Biochemist: The target is a Bys1 family protein from Aspergillus, and the sequence here may be only one domain of it. The binder is a 63-residue minibinder.
Target sequence: MHLNFASLLAITSALATPFALGAAVPARMTNMKDHKIMQMPPNETIQLGRAVVDNHCPMSIYLWSVGQNISSETVLHPGMEYYEVFRRDPKTGGIAIKITTVPDGLYTSAPQTIFAYNLVNDTVWYDLSDVFGDPFEGDSVSLIPSEPVIHWDEGIPPSGSQVRMLNDATTDLVLILCAGRDEEIYA
Starting binder, our first parent sequence: DEDLSDEEIEEMADELLKEMPDFKDEEEKQNFKELLKKGFKSGKATKETVKEFIQWRKQIYQI

The two are predicted to dock like this:
Amino acid sequence: MHLNFASLLAITSALATPFALGAAVPARMTNMKDHKIMQMPPNETIQLGRAVVDNHCPMSIYLWSVGQNISSETVLHPGMEYYEVFRRDPKTGGIAIKITTVPDGLYTSAPQTIFAYNLVNDTVWYDLSDVFGDPFEGDSVSLIPSEPVIHWDEGIPPSGSQVRMLNDATTDLVLILCAGRDEEIYA
Amino acid sequence: DEDLSDEEIEEMADELLKEMPDFKDEEEKQNFKELLKKGFKSGKATKETVKEFIQWRKQIYQI
């Protein structure tokens, strides 16, 4: 019997290369992303705004960002926000953020609120609509800034679509679900 | 960019309105028409980019 410590030490020494690089990558990637090359001739240096969904409701909501591809489901808990930087779909030009109050609702034809937008140069064409019912009926829904104002006081859209144009794509568009509710704090 | 006449802008807007989904009432239709005209006059919209938007709106109710 000669299971000696020398054999174990030799094995452990050969495995002594713990190279953990994961923690350093985010800083370098951030620097590369923030260090945008200025030799490109952009028409203007534009910092794009975001499409934002703020859940002021007392329940979770479920959303998908839809272009030529459909995102995975996002579960947006009460008091949380979802955002994406305005983007242009390479095939259609447009994005639809589809929102339900039930899990998997996109695929089961649950009532949906649809926040659709098209980024076109320095502008954003956008719209708010419901399909298969009104998932936020009884609560207000606001999209800001909007001109004319988009505010559904009872969470039911007027018939037709609410098409608008944001003249400045550096401005966030914020969809507030259950806009008439302050955050319910135990106070 | 040559000056688009008000008549040319009006005709373009009217043509594109025919491609939109139904409006609830005349006010919604007129509001969208004014938006198109402002976009064309300012150069922030073209017939092509508006058609792209209209086409996307037709598709968004399908998965």
């Amino acid at each position: 019997m000669h299971l000696n410590f020398a054999s174990l030490l030799a094995i452990t020494s050969a495995l002594a290369t713990p190279f953990a690089l994961g923690a350093a990558v985010p800083a370098r990637m951030t620097n590369m992303k923030d260090h945008k090359i200025m030799q490109m001739p952009p028409n203007e240096t534009i910092q794009l705004g975001r499409a934002v969904v703020d859940n002021h409701c007392p329940m979770s909501i479920y959303l998908w960002s839809v272009g030529q591809n459909i995102s995975s489901e996002t579960v947006l808990h009460p008091g949380m926000e979802y955002y994406e930087v305005f983007r242009r779909d390479p095939k259609t030009g447009g994005i639809a953020i589809k929102i339900t109050t039930v899990p998997d609702g996109l695929y089961t034809s649950a009532p949906q609120t649809i926040f659709a937008y098209n980024l076109v140069n320095d502008t954003v064409w956008y719209d708010l609509s419901d399909v298969f019912g009104d998932p936020f009926e009884g609560d207000s829904v606001s999209l800001i800034p909007s001109e004319p104002v988009i505010h559904w006081d009872e969470g039911i859209p007027p018939s037709g679509s609410q098409v608008r144009m944001l003249n400045d794509a550096t401005t966030d568009l914020v969809l507030i679900l259950c806009a008439g509710r302050d955050e319910e704090i135990y106070a | 960019d040559e000056d688009l006449s008000d008549e040319e802008i009006e005709e373009m807007a009217d043509e594109l309105l025919k491609e939109m989904p139904d409006f609830k009432d005349e006010e919604e239709k007129q509001n969208f028409k004014e938006l198109l005209k402002k976009g064309f006059k300012s150069g922030k919209a073209t017939k092509e980019t508006v058609k792209e938007f209209i086409q996307w709106r037709k598709q968004i109710y399908q998965i």
What does the binding site look like?

Structural biologist: It is mostly strands, with loops at the edges. W125 and V163 form one nonpolar patch, and V66, I95, A96, I114 and A116 form another. Around them lie a small polar loop, S159 to S161, and charged residues such as R88 and D127. The binder covers this with its second and third helices. Every structure and every outcome we discuss is computed; none has been measured. A step replaces the parent sequence only if it scores above it.

Biochemist: The first step is F32V + W56F. On the binder's helix 2, F32 rests against the target's W125 and V163. On helix 3, W56 covers V66, G67, T92, G94, I95 and A96 and hydrogen-bonds to the backbone of I95. What does trimming both do?

Structural biologist: The pair is predicted to be damaging, so the parent sequence stays. V32 makes only slight contact with S161 and V163. F56 reaches G94, I95, A96 and A116, but without the hydrogen bond, and the binder's L35 loses W125 and V163. Smaller side chains probably bury less nonpolar surface, though the two edits can't be separated.

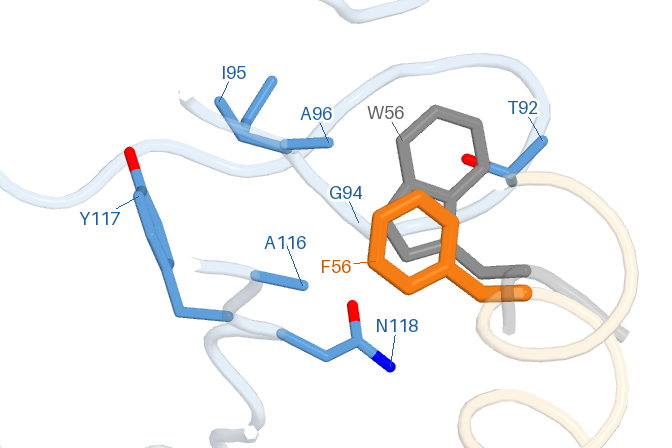
Close-up of W56F, old side chain gray and new one orange, with target residues including T92, G94, I95 and A116 in blue. The close-ups each come from a single predicted structure, whose polar contacts are dashed; the text follows the consensus of the predictions, so the two can differ.

Biochemist: Next is F53D + Y61V, both on helix 3. F53 sits against the target's N118, W125 and V163. Y61 touches I114 and V131 and hydrogen-bonds to S129.

Structural biologist: This step scores below the parent sequence, which is kept. D53 hydrogen-bonds to N118 but gives up W125 and V163, and V61 only grazes V131. A likely reason is that a charged side chain suits the nonpolar W125 and V163 poorly.

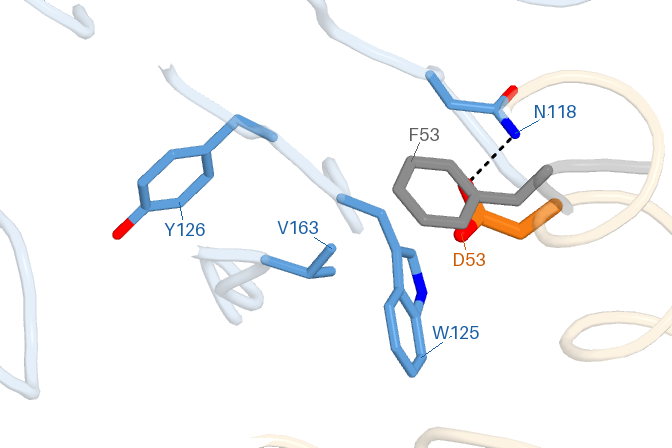
Close-up of F53D with the target's N118, W125, Y126 and V163.

Biochemist: What about L36D + I60K? L36, on helix 2, lies on the target's W125. I60, on helix 3, lies on A96, and its backbone hydrogen-bonds to K98.

Structural biologist: That is predicted to be strongly deleterious, and the parent sequence is unchanged. The model finds no reliable placement for the binder, so there are no new contacts to read. Both edits put charge where a nonpolar side chain had met a nonpolar surface, which may be the cause.

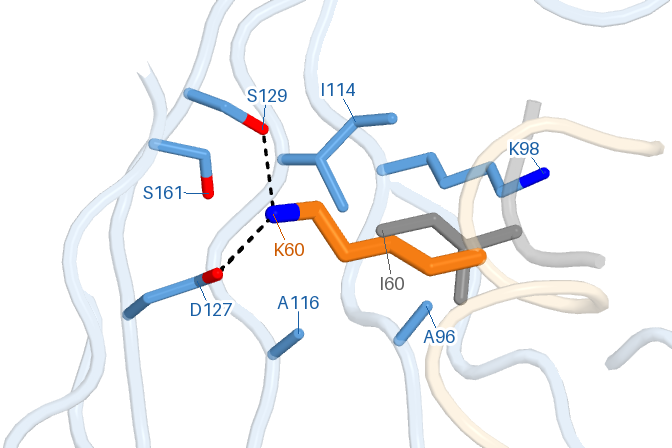
Close-up of I60K with target residues including A96, K98, I114 and D127.

Biochemist: Now a triple on helix 3, E52S + W56F + Y61E. E52 forms a salt bridge with the target's R88 and touches T92 and G93. W56 and Y61 have the contacts already described.

Structural biologist: The triple is predicted to be highly damaging and is dropped. S52 hydrogen-bonds to the backbone of T92, F56 touches G94, I95, A96 and A116, and E61 leans on V131. The binder's K24 also loses S159. Losing the charge pair with R88 may contribute, but no single edit can be blamed.

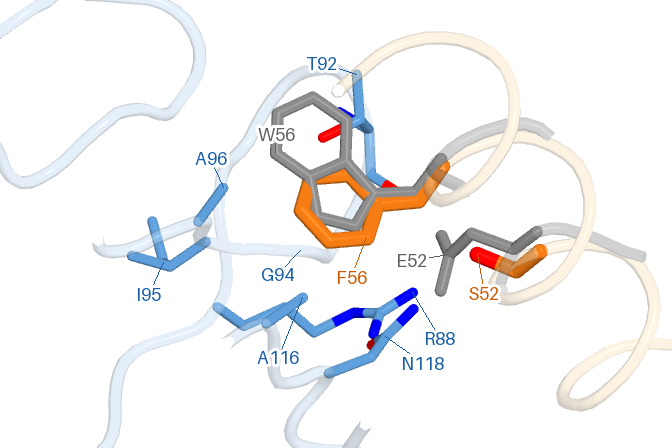
Close-up of W56F and E52S with target residues including R88, T92, I95 and A116.

Biochemist: The next step is D22N + E28K + Q62K, which makes the binder more positive. D22, in a loop, and Q62, on helix 3, have no steady target contact. E28, on helix 2, lightly touches S159, S161 and Q162. Is that harmless?

Structural biologist: No, it is predicted to be harmful, and the parent sequence holds. K28 actually rests more firmly on G160 and S161, while N22 and K62 still touch nothing steadily. K24 loses S159, but the contacts don't really explain the result.

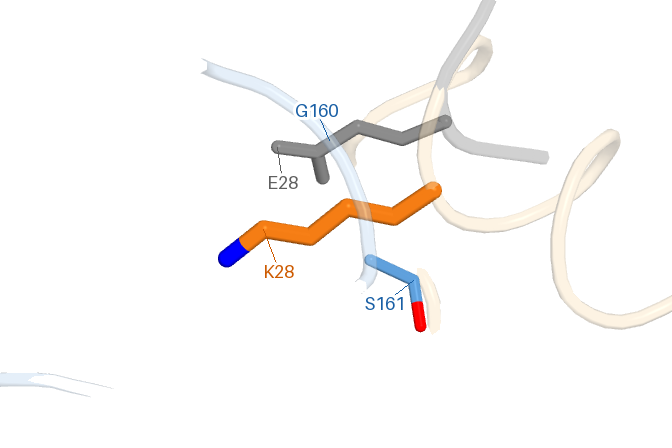
Close-up of E28K beside the target's G160 and S161, with the old binder laid onto the new pose.

Biochemist: Then L35Y + W56L. L35, on helix 2, touches the target's W125, V163 and R164, and W56 still covers the strand patch around I95.

Structural biologist: This scores far below the parent sequence, which remains. The predicted complex has no dependable pose, so the new side chains can't be assigned contacts. Leucine lacks tryptophan's broad aromatic face and its hydrogen bond to I95, which may matter, but L35Y changed as well.

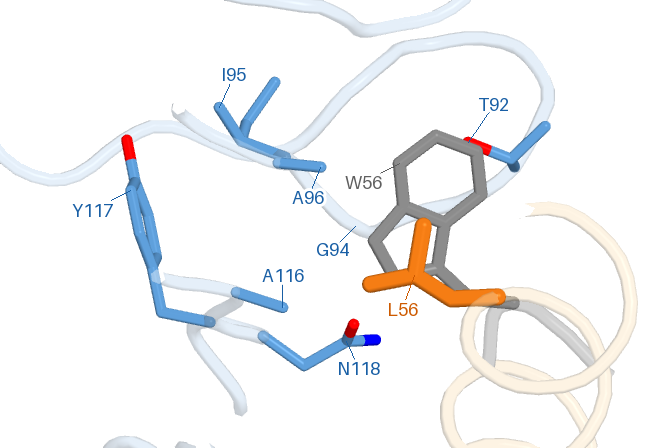
Close-up of W56L with target residues including T92, G94, I95, A96 and Y117.

Biochemist: Consider N31D + T49Q. N31, on helix 2, brushes the target's P148. T49, on helix 3, sits against V120.

Structural biologist: The pair is predicted to be advantageous, so both edits carry forward into a new parent sequence. D31 now sits on G160 and S161 and hydrogen-bonds to the backbone of S161, while Q49 keeps V120. The binder's E27 gains S159 and G160, with a hydrogen bond to S159. In exchange, K24 loses S159, K44 loses T123 and E52 loses G93. The new polar contacts with the loop probably help, though the pair was not split.

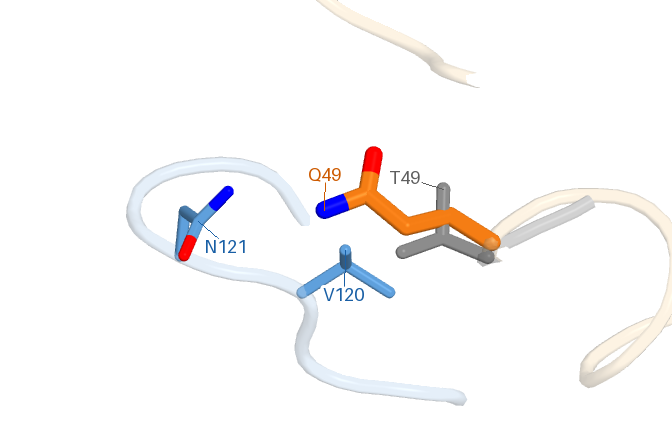
Close-up of T49Q with the target's V120 and N121.

Biochemist: On that new parent, take D25S + D31S + L35W. D25, in a loop, has no steady contact. D31 has the loop contacts just described, and L35 still lies on the target's W125, V163 and R164.

Structural biologist: It is predicted to be severely deleterious, and the parent sequence stays. No trustworthy pose emerges. Tryptophan may be too bulky where leucine fitted, but the serine edits came along with it, so that is only a possibility.

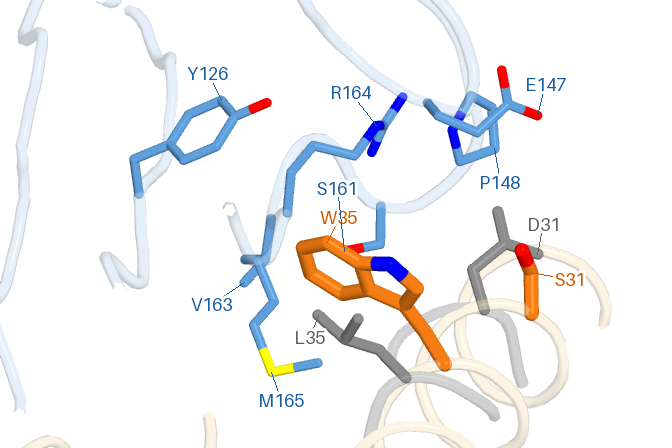
Close-up of L35W and D31S, the variant laid onto the earlier design's pose, with target residues including P148, S161, V163 and M165.

Biochemist: How about E28L + F32L + R57N? In this parent, E28 sits on the target's G160 and S161, and F32 on V163. R57, on helix 3, forms a salt bridge with D127 and touches V163.

Structural biologist: The triple scores far below the parent sequence and is not kept. Again the model can't place the binder with confidence. Asparagine carries no charge to pair with D127, one plausible cause among three edits.

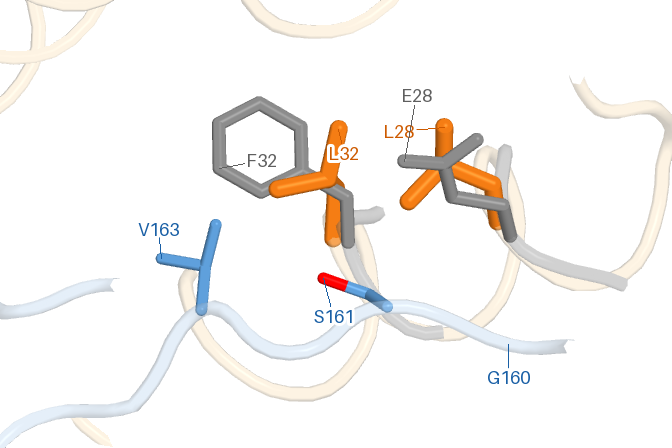
Close-up of E28L and F32L, the variant laid onto the earlier design's pose, with the target's G160, S161 and V163.

Biochemist: Next is E27D + E28M, neighbors on helix 2. E27 hydrogen-bonds to the target's S159 and touches S159 and G160, while E28 rests on G160 and S161.

Structural biologist: It is predicted to be very harmful, so the parent sequence continues. D27 has only faint contact with S159, G160 and S161, and M28 keeps just G160. The binder's F23 gains S161, but R57 loses V163 and the backbone of I60 loses its hydrogen bond to K98. Aspartate is shorter than glutamate, so it may reach the loop less well.

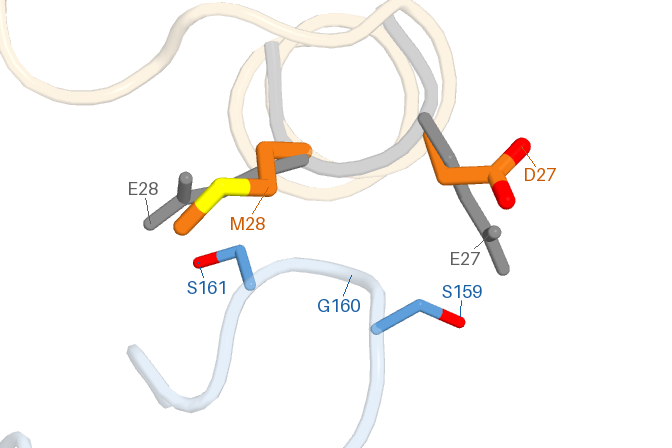
Close-up of E27D and E28M with the target's S159, G160 and S161.

Biochemist: And E28A + F32N + R57A? The old residues meet the target's G160 and S161, V163, and D127 with V163, respectively.

Structural biologist: That is predicted to be profoundly damaging, and nothing is carried over. The whole pose shifts. A28 touches S159, N32 hydrogen-bonds to the backbones of S161 and V163, and A57 touches nothing steadily. The binder's M20 picks up S161 and V163 and L35 picks up P148, while E27 loses its loop contacts. Alanine can't replace arginine's charge pair with D127, which may be part of the loss.

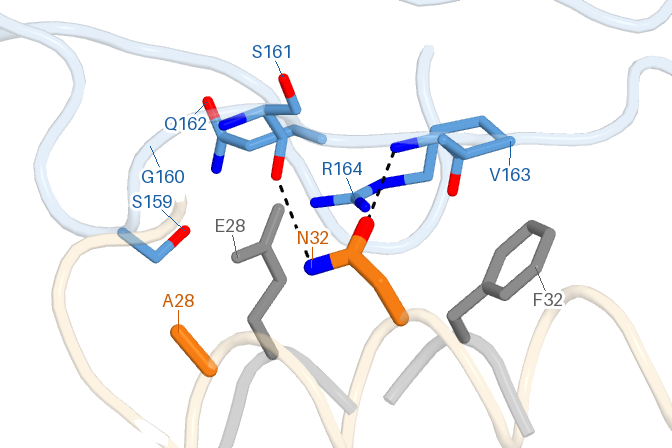
Close-up of F32N and E28A with target residues including S159, G160, S161 and V163.

Biochemist: A smaller change in shape now, E28Q + E52T. E28 sits on the target's G160 and S161, and E52 has its salt bridge with R88. Is the pair tolerated?

Structural biologist: It isn't; the pair scores far below the parent sequence, which stays. Q28 keeps G160 only, T52 just grazes T92, and the binder's W56 gains N118. Both edits remove a negative charge, and at 52 that ends the pairing with R88, a possible reason.

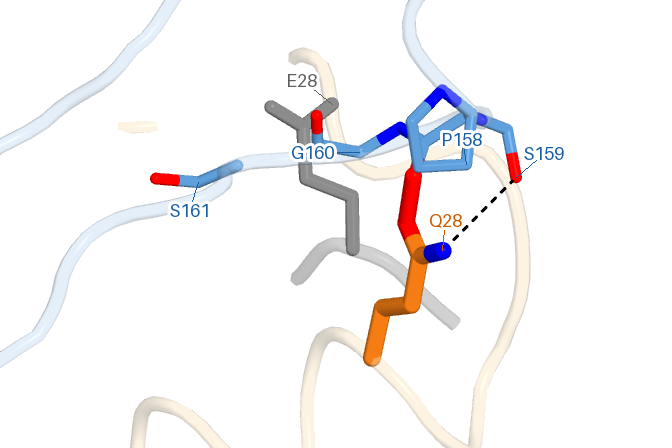
Close-up of E28Q with the target's P158, S159, G160 and S161.

Biochemist: Then E28L + W56V. E28 has the same loop contacts, and W56 now covers the target's T92, G94, I95 and A96, with its hydrogen bond to the backbone of I95.

Structural biologist: The prediction is strongly deleterious, and the parent sequence is retained. The binder has no settled position in the model. Valine is much smaller than tryptophan and not aromatic, so it probably leaves the strand patch poorly covered, though E28L may share the blame.

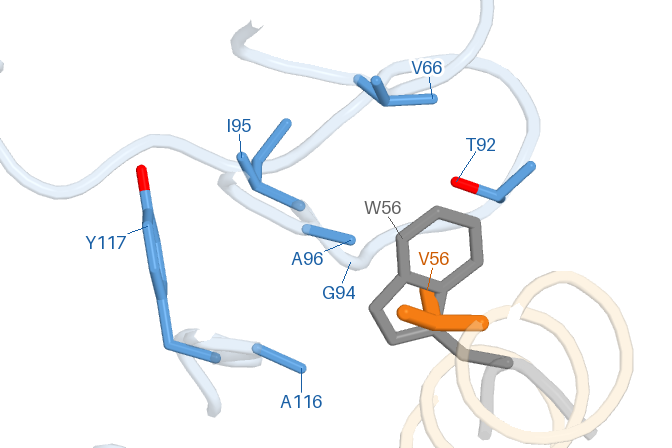
Close-up of W56V with target residues including V66, T92, I95, A96 and A116.

Biochemist: The next step is E28F + D31P + R57Y. E28 and D31 both sit on the target's G160 and S161, D31 with a hydrogen bond to the backbone of S161. R57 pairs with D127 and touches V163.

Structural biologist: The triple is predicted to be damaging, and the parent sequence stands. F28 gains V163 while keeping G160 and S161, P31 makes slight contact with S161, and Y57 touches D127 and hydrogen-bonds to it. Elsewhere W56 loses T92, Y61 loses I114 and the backbone of I60 loses K98. Proline has no polar side chain to replace the aspartate's hydrogen bond, which may be one cost.

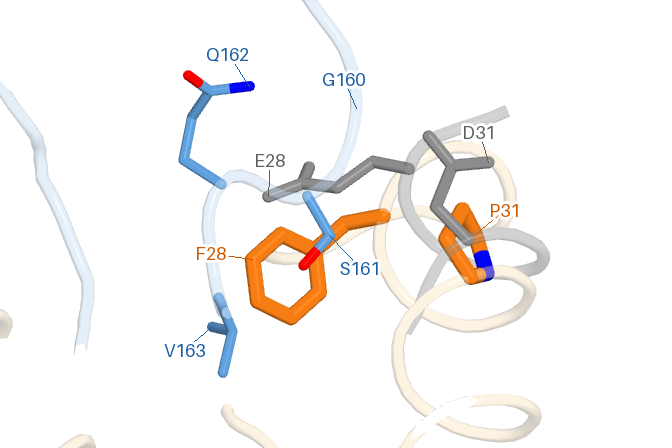
Close-up of E28F and D31P with the target's G160, S161, Q162 and V163.

Biochemist: What of E28D + A45W? E28 sits on the target's G160 and S161, and A45, in the loop before helix 3, rests on W125.

Structural biologist: This scores far below the parent sequence and is discarded. D28 barely meets S161, while W45 touches both W125 and M165. The binder's L35 gains M165, and the backbones of D22 and K44 gain hydrogen bonds to S161 and N121. E27, however, loses S159 and G160. More contact at 45 doesn't rescue the step, and the contacts leave the size of the drop unexplained.

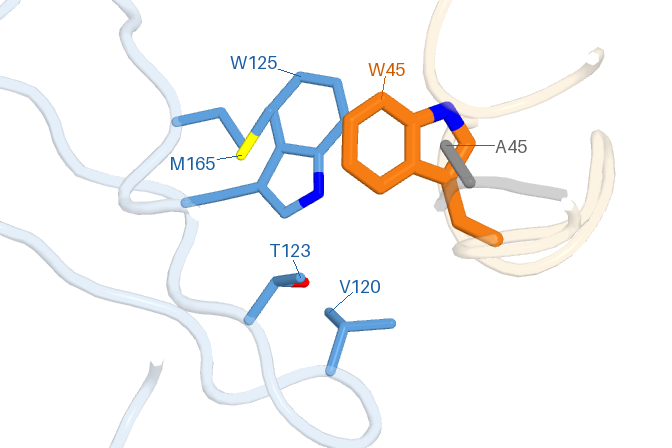
Close-up of A45W with the target's V120, T123, W125 and M165.

Biochemist: Now E27Q + E52S + W56F. E27 hydrogen-bonds to the target's S159 and touches G160, E52 pairs with R88, and W56 covers T92, G94, I95 and A96.

Structural biologist: The triple is predicted to be beneficial, and all three edits enter the new parent sequence. Q27 keeps G160, and S52 hydrogen-bonds to R88. F56 touches G94, I95, A116, Y117 and N118. The binder's Q59 gains T92, while R57 loses V163. Phenylalanine stays aromatic and nonpolar, which probably suits this patch. E52S + W56F also appeared in the failed triple with Y61E, but the parent and the third edit both differed, so the reason for the reversal is open.

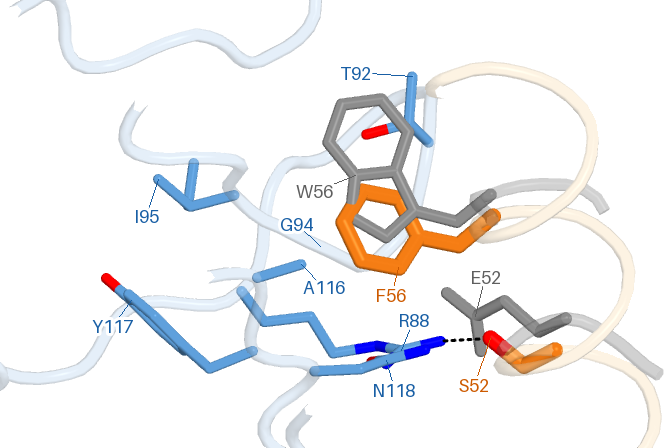
Close-up of W56F and E52S with target residues including R88, I95, A116, Y117 and N118.

Biochemist: From there, K44E + Y61D. K44, in the loop before helix 3, sits on the target's N167. Y61 touches I114 and V131 and hydrogen-bonds to D127 and S129.

Structural biologist: The pair is predicted to be helpful, and both edits are kept. E44 has slight contact with T123, M165 and N167, and D61 has no steady contact at all. The binder's F56 gains A96, and the backbone of F53 gains a hydrogen bond to N118. Those gains are modest, and the contacts don't explain why losing the tyrosine helps.

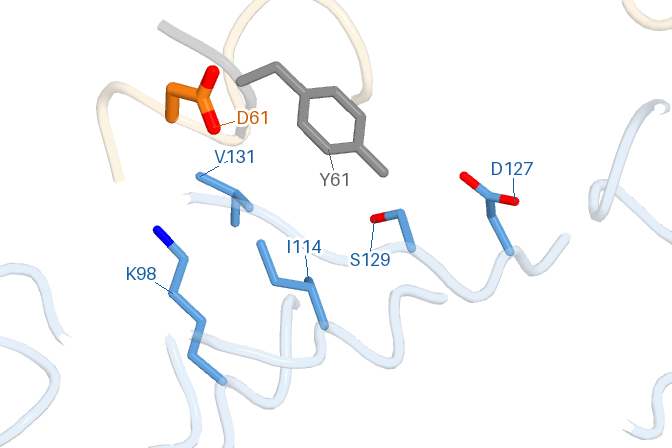
Close-up of Y61D with the target's K98, I114, D127, S129 and V131.

Biochemist: So which design ends up best overall?

Structural biologist: The one from that last step. It carries E27Q, N31D, K44E, T49Q, E52S, W56F and Y61D, and it is predicted to score far above the starting binder.
Final binder: DEDLSDEEIEEMADELLKEMPDFKDEQEKQDFKELLKKGFKSGEATKEQVKSFIQFRKQIDQI

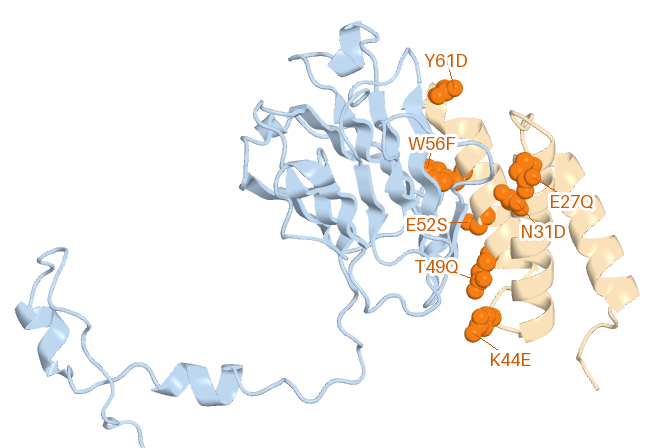
The whole final complex, target pale blue and binder pale orange, with the side chains that differ from the start shown as orange spheres.

Biochemist: What does this target want from a binder, then?

Structural biologist: The predictions favor a nonpolar core. L35, L36 and F53 meet the target's W125, F32 and F53 meet V163, and I60 meets A96 and I114. Every replacement tried at these positions sat in a losing step, including tyrosine and tryptophan at 35 and charged residues at 36, 53 and 60.

Position 56 favors a large aromatic. Tryptophan served in the early parents and phenylalanine serves in the final one, while leucine and valine appeared only in steps that fell far behind. Phenylalanine also lost twice, so its success seems to depend on the surrounding sequence.

Biochemist: And the polar positions?

Structural biologist: Keep R57 for its salt bridge with the target's D127; asparagine, alanine and tyrosine there all came in losing steps. Near G160 and S161, D31 offers a hydrogen bond and E28 is best left alone, since all seven substitutes tried there were in losing steps. At 27, glutamine is favored in the final design, while aspartate fared badly alongside E28M. Position 52 can meet R88 through glutamate or serine, but threonine lost that contact. Q49 hydrogen-bonds to T123 and W125 in the final model.

Biochemist: What should a designer avoid?

Structural biologist: Avoid charge against the nonpolar strands, and extra bulk at 45, where alanine remains. Don't assume that more contact means a better design: Y61 touched plenty, yet the best design has an aspartate there that touches nothing steadily. Because every step combined edits, these are predicted preferences for whole sets of changes, not proven effects of single residues.